# Fitting an antibody to a succinate dehydrogenase sequence

A glycine, the only amino acid without a side chain, sat at the very tip of this target, a succinate dehydrogenase sequence from Rhodobacterales that may represent just one domain. The binder was an antibody Fv, made of heavy-chain and light-chain variable domains.

Target sequence: MSLRAAPLLLLLLAACDVNPADLVARQAAKSVVRPIVVEKLPGVPPDLVTECLIDNMSAAEISTIAQEAATGISPRSTEIVVATAQRPKAIECITREGLPLILNG

Starting antibody: VH: EVQLVQSGAEVKKPGESLKISCKGSGYSLFFYLIGWVRQMPGKGLEWMGIIYMFDGETRYSPSFQGQVTISADKSITTAYLQWSSLKASDTAMYYCARRPAFRTSEKLQLWGQGTLVTVSS VL: DIVMTQTPLSSPVTLGQPASISCRSSQSLLNSNGKEPLSWLQQRPGQPPRLLIYEASNRYSGVPDRFSGSGAGTDFTLKISRVEAEDVGVYYCMQNRVVPTTFGGGTKVEIK

Backbone model:
Amino acid sequence: MSLRAAPLLLLLLAACDVNPADLVARQAAKSVVRPIVVEKLPGVPPDLVTECLIDNMSAAEISTIAQEAATGISPRSTEIVVATAQRPKAIECITREGLPLILNG
Amino acid sequence: EVQLVQSGAEVKKPGESLKISCKGSGYSLFFYLIGWVRQMPGKGLEWMGIIYMFDGETRYSPSFQGQVTISADKSITTAYLQWSSLKASDTAMYYCARRPAFRTSEKLQLWGQGTLVTVSS
Amino acid sequence: DIVMTQTPLSSPVTLGQPASISCRSSQSLLNSNGKEPLSWLQQRPGQPPRLLIYEASNRYSGVPDRFSGSGAGTDFTLKISRVEAEDVGVYYCMQNRVVPTTFGGGTKVEIK
């Protein structure tokens, strides 16, 4: 077992302009948002839509959702997801990124 | 449960205008398209046209281009089919049907209950 | 336009016996994703159409297993293994491969 691998991994993270806490919060939020998208927005491409929704949430909303990752889906997280799906920038993201998937008929 | 609810039956005279509606319940129809289908008495199903709810784009069957107008009011999740001047030959049952605007699954197809339009003197 | 041809036009059957309905498209329905967007609809007397089968062979939720779809390319079949009284109505195939959506002419299933 080599302890040198751990320092190298930390150096790679430090060399990138990336906040590990933001990545963890975003990942936790995805785990909550995706099942809600599948249930409440049937027929959309769930991974694409989840990314678009999270990109259009406030930091406070992401924090709220991420805190519920261990406890499962709640009415509060569902309300945030549904409300975000109605925001113009979220809709623009979904239609722009989903253009190749738009059904021709 | 999600349902498509169409406006009630209509009895009209030739030359009158008419606008019938198809309203979604539950979550938004925003990510769906709504199609209109005509069924003349004793006949099969005829595709009339669609509207993409997210941007209002319409596409018509050539047989119905210029004969009807398809529109939507996104704020109340409602699609419309409209005639400016009805003919007796417009007497038919009219259905709306929805499905996702994306290539995901046809299993989410849903039909409204139908609107009977009768046009006679 | 893709022409959808259904046979037979009428299928009178004895209760408990099988029925088979054919649908032929004027061109292949095979999509680049490997699926055929061919649906079967049932319209009971006085009711709107309802979805039975999607993507050629998948039963919609709540549809009894006596209904099955098969076929590929241009030839598709709906089978009812044992016809019940509630199966009376008109059956349509429908394609969503290209715009415009088109329907078969319908097959009336009725009890002898």
């Amino acid at each position: 077992m080599s302890l040198r691998a751990a320092p190298l991994l930390l150096l790679l993270l430090a060399a990138c302009d990336v906040n590990p806490a933001d990545l963890v919060a975003r990942q936790a939020a995805k785990s909550v948002v995706r099942p809600i998208v599948v249930e409440k927005l049937p027929g959309v491409p769930p991974d694409l839509v989840t990314e678009c929704l999270i990109d259009n949430m406030s930091a406070a909303e992401i924090s709220t959702i991420a805190q519920e990752a261990a406890t499962g889906i709640s009415p509060r997280s569902t309300e945030i997801v549904v409300a975000t799906a109605q925001r113009p920038k979220a809709i623009e993201c979904i239609t722009r990124e989903g253009l190749p998937l738009i059904l021709n008929g | 449960e999600v349902q498509l609810v169409q406006s009630g039956a209509e009895v009209k005279k030739p030359g009158e205008s008419l606008k019938i509606s198809c309203k979604g319940s539950g979550y938004s129809l925003f990510f769906y398209l709504i199609g209109w289908v005509r069924q003349m008495p004793g006949k099969g199903l005829e595709w009339m046209g669609i509207i993409y709810m997210f941007d209002g784009e319409t596409r018509y069957s050539p047989s119905f281009q210029g004969q009807v107008t398809i529109s939507a009011d996104k704020s109340i999740t409602t699609a419309y089919l409209q005639w400016s001047s009805l003919k007796a030959s417009d007497t038919a049952m009219y259905y709306c049907a929805r499905r996702p605007a994306f290539r995901t699954s046809e299993k989410l197809q849903l039909w409204g209950q139908g609107t009977l339009v009768t046009v006679s003197s | 336009d893709i022409v959808m041809t259904q046979t037979p036009l009428s299928s009178p059957v004895t209760l408990g016996q099988p029925a088979s309905i054919s649908c032929r498209s004027s061109q292949s329905l095979l999509n680049s994703n490997g699926k055929e967007p061919l649906s079967w609809l049932q319209q009971r007397p006085g009711q709107p159409p309802r979805l039975l089968i999607y993507e050629a062979s998948n039963r919609y939720s709540g549809v009894p297993d006596r209904f099955s779809g098969s076929g590929a390319g241009t030839d598709f079949t709906l089978k009812i293994s044992r016809v019940e009284a509630e199966d009376v109505g008109v059956y349509y195939c429908m394609q969503n491969r290209v715009v415009p959506t088109t329907f078969g002419g319908g097959t009336k299933v009725e009890i002898k």

All structures and shifts in binding described here came from computation, with nothing measured at the bench. Residues are numbered sequentially along each chain, not by an antibody scheme. Each design was built from, and compared with, the best one so far, called the template.

## 1. Heavy-chain F102S

Heavy-chain F102S ranked worse than the starting antibody. It traded a large aromatic ring in CDR-H3, the third heavy-chain binding loop, for a small polar group. Neither antibody could be placed reliably on the target, so the loss of hydrophobic surface was only a possible cause.

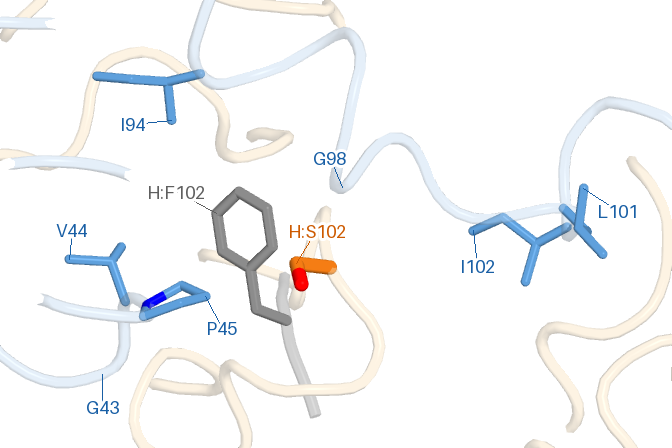
Heavy-chain F102S, with the old side chain in gray, the new one in orange, and target residues including Val44, Ile94 and Ile102 in blue. These views use one predicted model apiece and draw its polar contacts as dashes; some don't hold up in repeat predictions, and the text doesn't count them.

## 2. Heavy-chain L108E

Predicted affinity was lower with heavy-chain L108E. The replacement put a negative charge where a hydrophobic leucine had been, late in CDR-H3. The binding geometry remained uncertain, leaving no contacts to explain the drop.

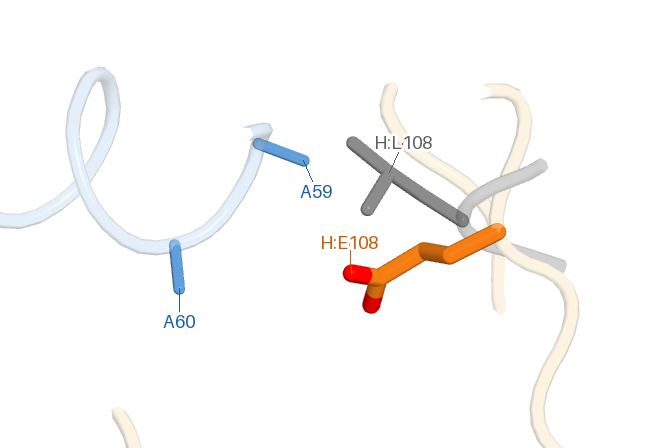
Heavy-chain L108E near target Ala59 and Ala60, with the old binder laid onto the new pose.

## 3. Heavy-chain F102P

Heavy-chain F102P was predicted to diminish binding. Proline removed the aromatic ring and restricted the CDR-H3 backbone, but without a dependable model of the complex, neither change could be singled out.

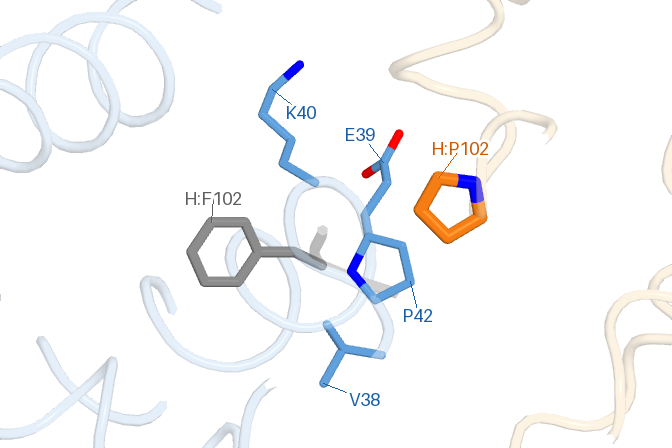
Heavy-chain F102P near target Val38, Glu39, Lys40 and Pro42, with the old binder overlaid on the new pose.

## 4. Heavy-chain F30L/Y52H/A101G/L108E

The heavy-chain combination F30L/Y52H/A101G/L108E ranked below the template. It shrank aromatic residues in CDR-H1 and CDR-H2 while adding flexibility and charge to CDR-H3. No clear binding arrangement emerged to suggest which replacement mattered.

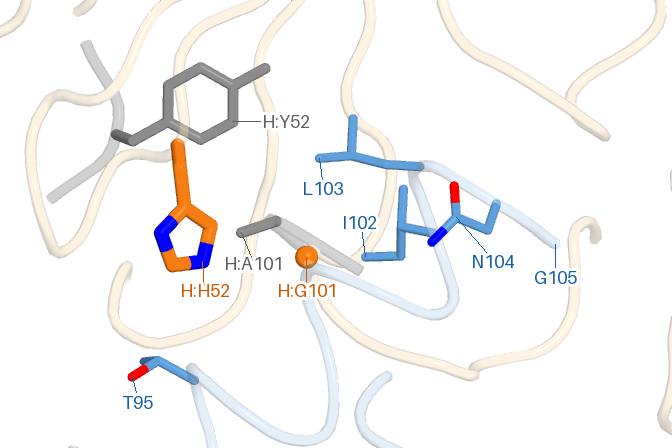
Heavy-chain Y52H and A101G beside target Thr95 and Ile102 through Gly105.

## 5. Heavy-chain F54R/R103I/L108S with light-chain V99Y

Combining heavy-chain F54R/R103I/L108S with light-chain V99Y lowered predicted affinity. In effect, a positive charge moved from CDR-H3 to CDR-H2, a leucine gave way to a small polar residue, and CDR-L3 gained a ring. The interface was again too uncertain to interpret, and the starting antibody remained the template.

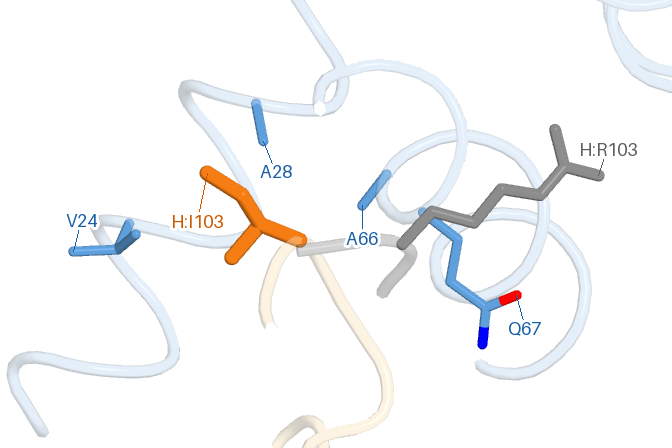
Heavy-chain R103I near target Val24, Ala28, Ala66 and Gln67, with the old binder superimposed on the new pose.

## 6. Heavy-chain A101L

Heavy-chain A101L ranked better and became the template. Where the alanine version had no trustworthy placement, this design had a defined interface. Heavy-chain Leu101 in CDR-H3 rested against target Ile102, and its backbone hydrogen-bonded to the backbone of target Leu103.

Alanine has the same backbone groups, so the advantage probably began with the side chain. Leucine's longer hydrophobic reach may have held the target's C-terminal tail where the two backbones could pair.

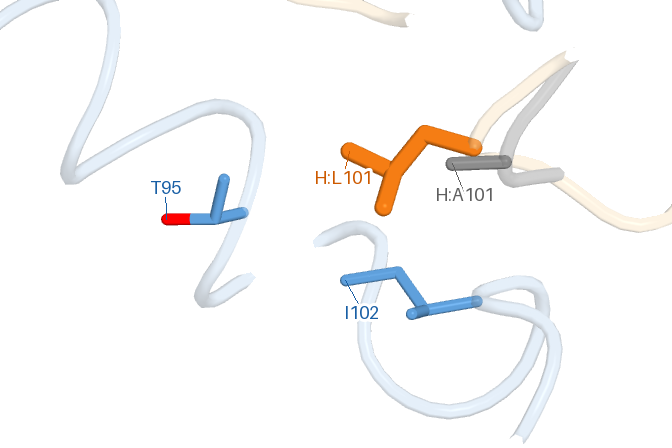
Heavy-chain A101L with target Thr95 and Ile102.

## 7. Heavy-chain L108E

On the new template, heavy-chain L108E ranked far worse. The leucine had lain against target Pro42, and with glutamate the complex lost its well-defined arrangement. A charge beside proline's nonpolar ring may have been hard to accommodate in this particular template, though the contacts did not establish why.

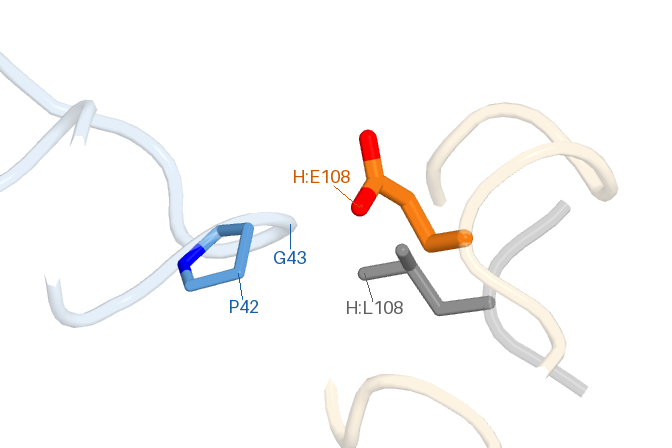
Heavy-chain L108E beside target Pro42 and Gly43.

## 8. Heavy-chain F102H

Predicted affinity fell sharply with heavy-chain F102H. The phenylalanine had nestled among target Val44, Pro45, Ile94, Gly98, Leu101 and Ile102, a hydrophobic pocket where a loop met the C-terminal region. Histidine kept a flat ring, but a smaller and more polar one, and no reliable pose survived. Aromatic character alone was apparently insufficient.

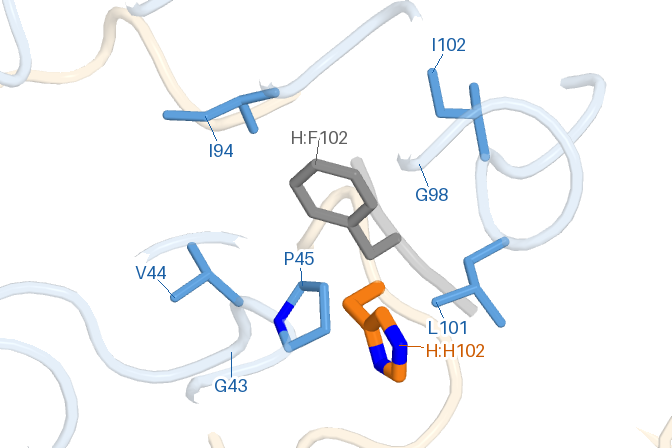
Heavy-chain F102H laid onto the earlier design's pose, among target Val44, Pro45, Ile94, Leu101 and Ile102.

## 9. Heavy-chain Y27D

Heavy-chain Y27D left predicted binding about the same and was not kept. The CDR-H1 tyrosine had leaned on target Lys40 and Val82, whereas the shorter aspartate only grazed target Lys40 and Pro42. Giving up that packing cost little, which suggested a peripheral position, and placing an acid near the lysine brought no evident gain.

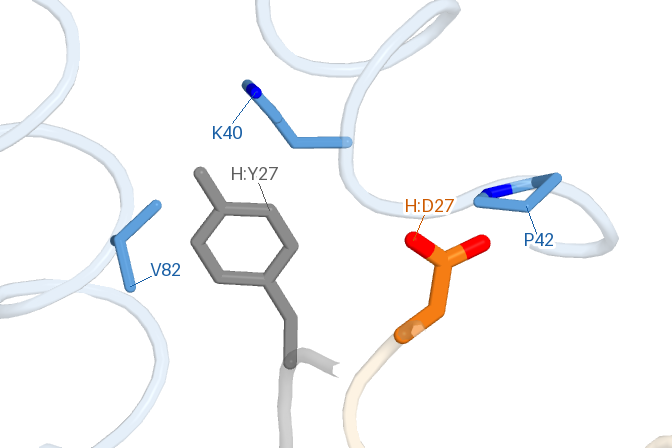
Heavy-chain Y27D with target Lys40, Pro42 and Val82.

## 10. Heavy-chain I50N/Y52F/R99A/F102Y

The design carrying heavy-chain I50N/Y52F/R99A/F102Y ranked far below the template and could not be docked with confidence. In the template, heavy-chain Ile50 had touched target Gly105, heavy-chain Tyr52 had hydrogen-bonded to that glycine's backbone, and heavy-chain Arg99 had brushed target Leu103 and Gly105.

Y52F removed a hydroxyl from a residue with a polar partner, while F102Y added one to the ring in the hydrophobic pocket. Either could have hurt, as could the other replacements near the tail, but their effects were not separable.

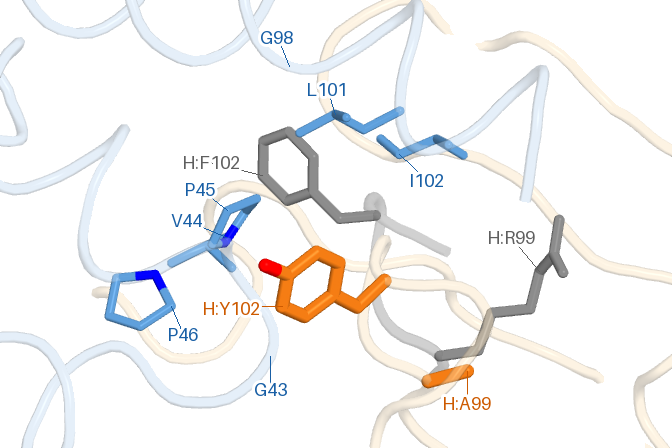
Heavy-chain F102Y and R99A with target Gly43 through Pro46, Gly98, Leu101 and Ile102.

## 11. Light-chain V99L

Light-chain V99L ranked level with the template, so valine stayed. In CDR-L3, valine had contacted target Gly105, and leucine reached target Asn104 as well. A polar asparagine and a glycine offer little hydrophobic surface, which may be why the added contact made no real difference.

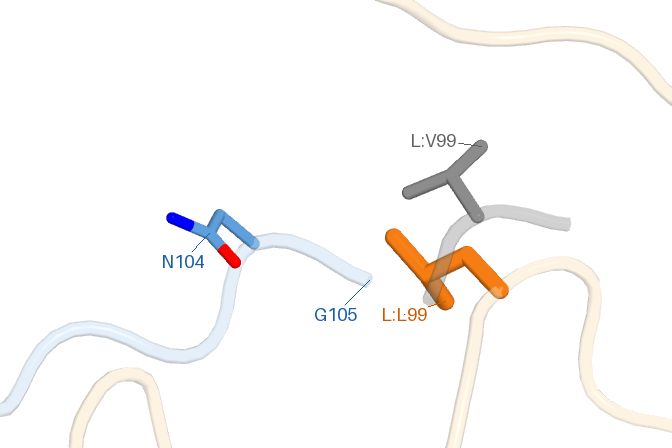
Light-chain V99L next to target Asn104 and Gly105.

## 12. Heavy-chain F102T

Heavy-chain F102T was predicted to diminish binding greatly. Short, polar threonine presumably could not span the pocket between target Val44 and Ile94 as phenylalanine had, and the antibody's placement became uncertain. Serine, proline, histidine and threonine had now all trailed phenylalanine, consistent with a need for both size and a nonpolar surface.

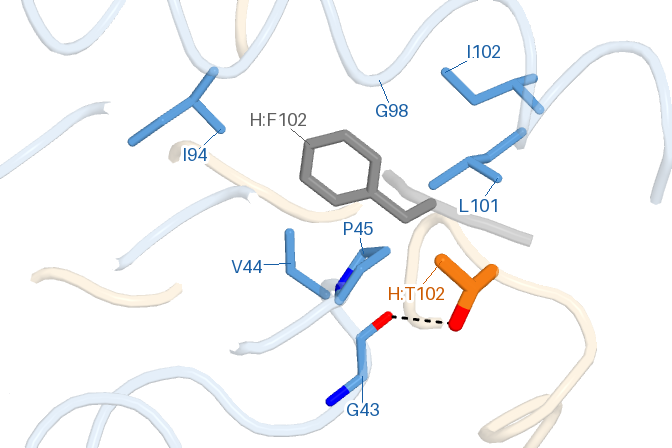
Heavy-chain F102T among target Val44, Pro45, Ile94, Gly98, Leu101 and Ile102.

## 13. Heavy-chain R99M/T104Y/E106G/L108E

With heavy-chain R99M/T104Y/E106G/L108E, predicted affinity was much lower. Of these CDR-H3 residues, only Leu108 had been firmly engaged, against target Pro42. Heavy-chain Thr104 had skimmed target Gly43 and Leu101, while heavy-chain Arg99 and Glu106 had lightly touched the tail around target Leu103.

The new design had no dependable pose. L108E alone had caused a large drop on this template, so the result said little about the other three replacements.

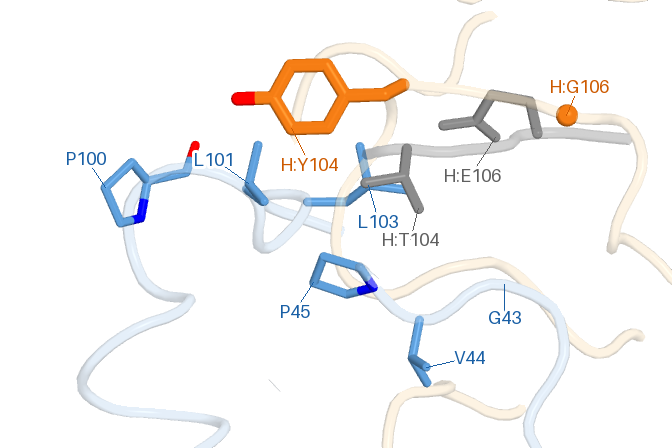
Heavy-chain T104Y and E106G laid onto the earlier design's pose, near target Gly43, Val44, Pro45, Leu101 and Leu103.

## 14. Light-chain R97G

Light-chain R97G made no appreciable difference to the ranking and was set aside. The CDR-L3 arginine had only just reached target Asn104, and glycine made no consistent contact. The long, charged side chain seemed to contribute little.

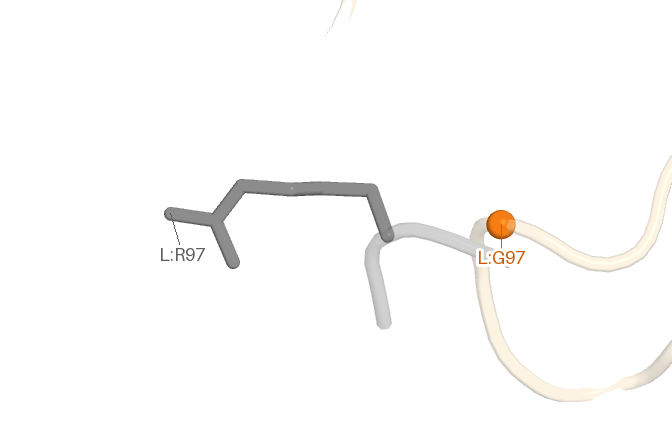
Light-chain R97G, with no target residue close enough to be drawn.

## 15. Heavy-chain S28I/F54H/E57R/L108E

Heavy-chain S28I/F54H/E57R/L108E was predicted to boost binding, and all four replacements entered the template. In CDR-H1, Ser28 had lacked a steady partner, whereas isoleucine settled against target Leu41 and Gln86. In CDR-H2, His54 kept phenylalanine's contact with target Thr95 but gave up target Ile91, and Arg57 grazed target Gly105 where glutamate had made no lasting contact. Heavy-chain Glu108 lay against target Pro42, as leucine had. Elsewhere, light-chain Val99 gained contact with target Leu103, and heavy-chain Tyr27 lost its packing against target Lys40.

The isoleucine's new hydrophobic contact was a plausible contributor, as was a positive charge near the target's C-terminus, but no replacement could be credited alone. Notably, L108E had ranked worse by itself and now belonged to a better design.

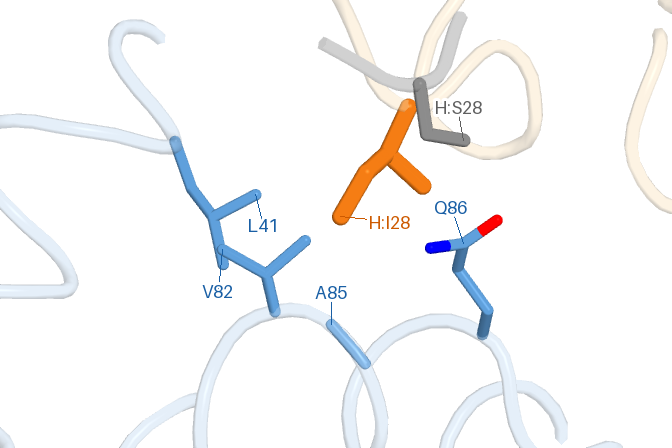
Heavy-chain S28I with target Leu41, Val82, Ala85 and Gln86.

## 16. Heavy-chain T104Y

Predicted affinity was higher with heavy-chain T104Y, which was carried forward. In the template, this CDR-H3 threonine had hydrogen-bonded to the backbone of target Gly43 and touched target Leu101. Tyrosine instead lay along target Val44, Pro45 and Pro46, while heavy-chain Leu33 picked up a contact with target Leu103.

Aromatic rings pack well against prolines, and that broader surface probably outweighed the lost hydrogen bond. The same replacement had been part of design 13, a reminder that a combination's ranking can be a poor guide to its members.

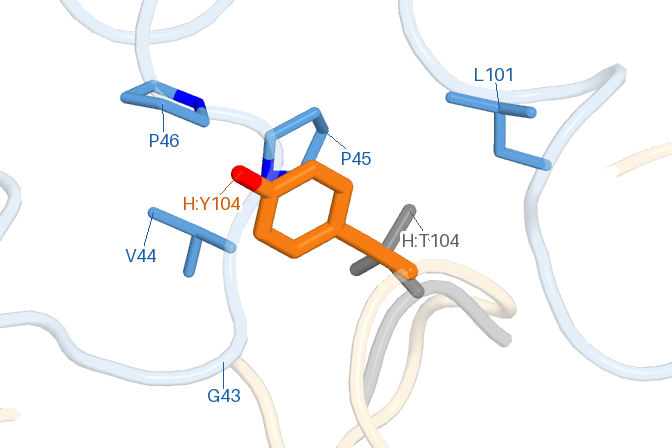
Heavy-chain T104Y alongside target Gly43, Val44, Pro45, Pro46 and Leu101.

## 17. Heavy-chain E108L

Heavy-chain E108L, which restored the original leucine, ranked far worse, so glutamate stayed. Glutamate had contacted target Pro42 and Gly43, while leucine reached only the proline. Farther away, target Leu103 lost its packing with heavy-chain Leu33 and light-chain Val99, along with the hydrogen bond from heavy-chain Tyr52 to its backbone.

This reversed the preference seen in designs 2 and 7. The intervening replacements may have shifted how the loops sat, so that glutamate now supported the grip on the tail. The local contacts alone did not explain the switch.

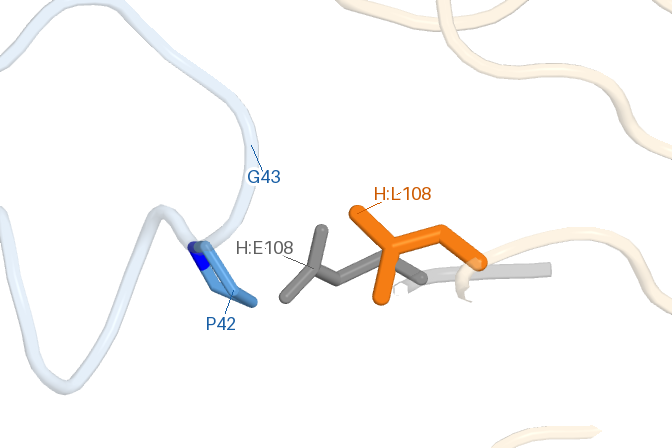
Heavy-chain E108L beside target Pro42 and Gly43.

## The final antibody

Design 16 was the best overall, carrying heavy-chain S28I/F54H/E57R/A101L/T104Y/L108E and an unchanged light chain. It ranked far better than the start, although its predicted interface was only moderately confident.

Final sequence: VH: EVQLVQSGAEVKKPGESLKISCKGSGYILFFYLIGWVRQMPGKGLEWMGIIYMHDGRTRYSPSFQGQVTISADKSITTAYLQWSSLKASDTAMYYCARRPLFRYSEKEQLWGQGTLVTVSS VL: DIVMTQTPLSSPVTLGQPASISCRSSQSLLNSNGKEPLSWLQQRPGQPPRLLIYEASNRYSGVPDRFSGSGAGTDFTLKISRVEAEDVGVYYCMQNRVVPTTFGGGTKVEIK

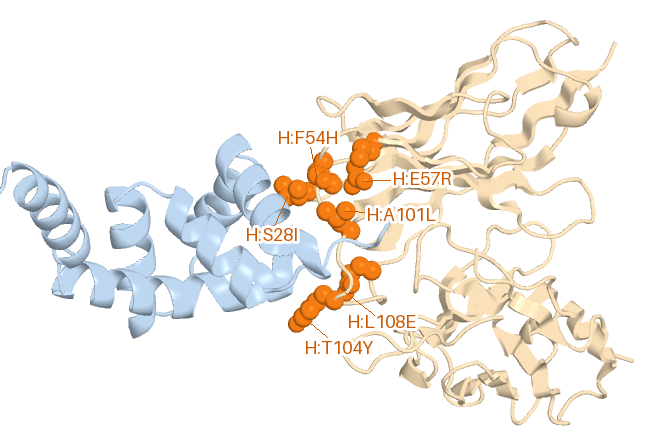
The whole final complex, with the target in pale blue, the binder in pale orange, and side chains that differ from the start as orange spheres.

## What this target wants from a binder

The predictions favored a CDR-H3 that bridged the target's proline-rich loop and C-terminal tail with large, mostly nonpolar side chains. That meant leucine at heavy-chain position 101 against target Ile102, phenylalanine at 102 in the hydrophobic pocket, and tyrosine at 104 along target Val44 through Pro46.

The modelled hydrogen bonds went to the target's backbone. Heavy-chain Tyr52, Leu101 and Arg103 and light-chain Val99 held the tail region this way, while heavy-chain Tyr32 reached target Pro42. CDR-H1 added hydrophobic packing through Ile28, Phe30 and Phe31, although heavy-chain Ile28, His54 and Arg57 were favored only as part of a group. The replacements tried at heavy-chain position 27 and light-chain positions 97 and 99 changed little on their own.

Above all, the predictions argued against smaller or more polar residues at heavy-chain position 102. They also warned against judging heavy-chain position 108 apart from the rest of the antibody: leucine was preferred in the early templates, and glutamate was strongly preferred in the final one.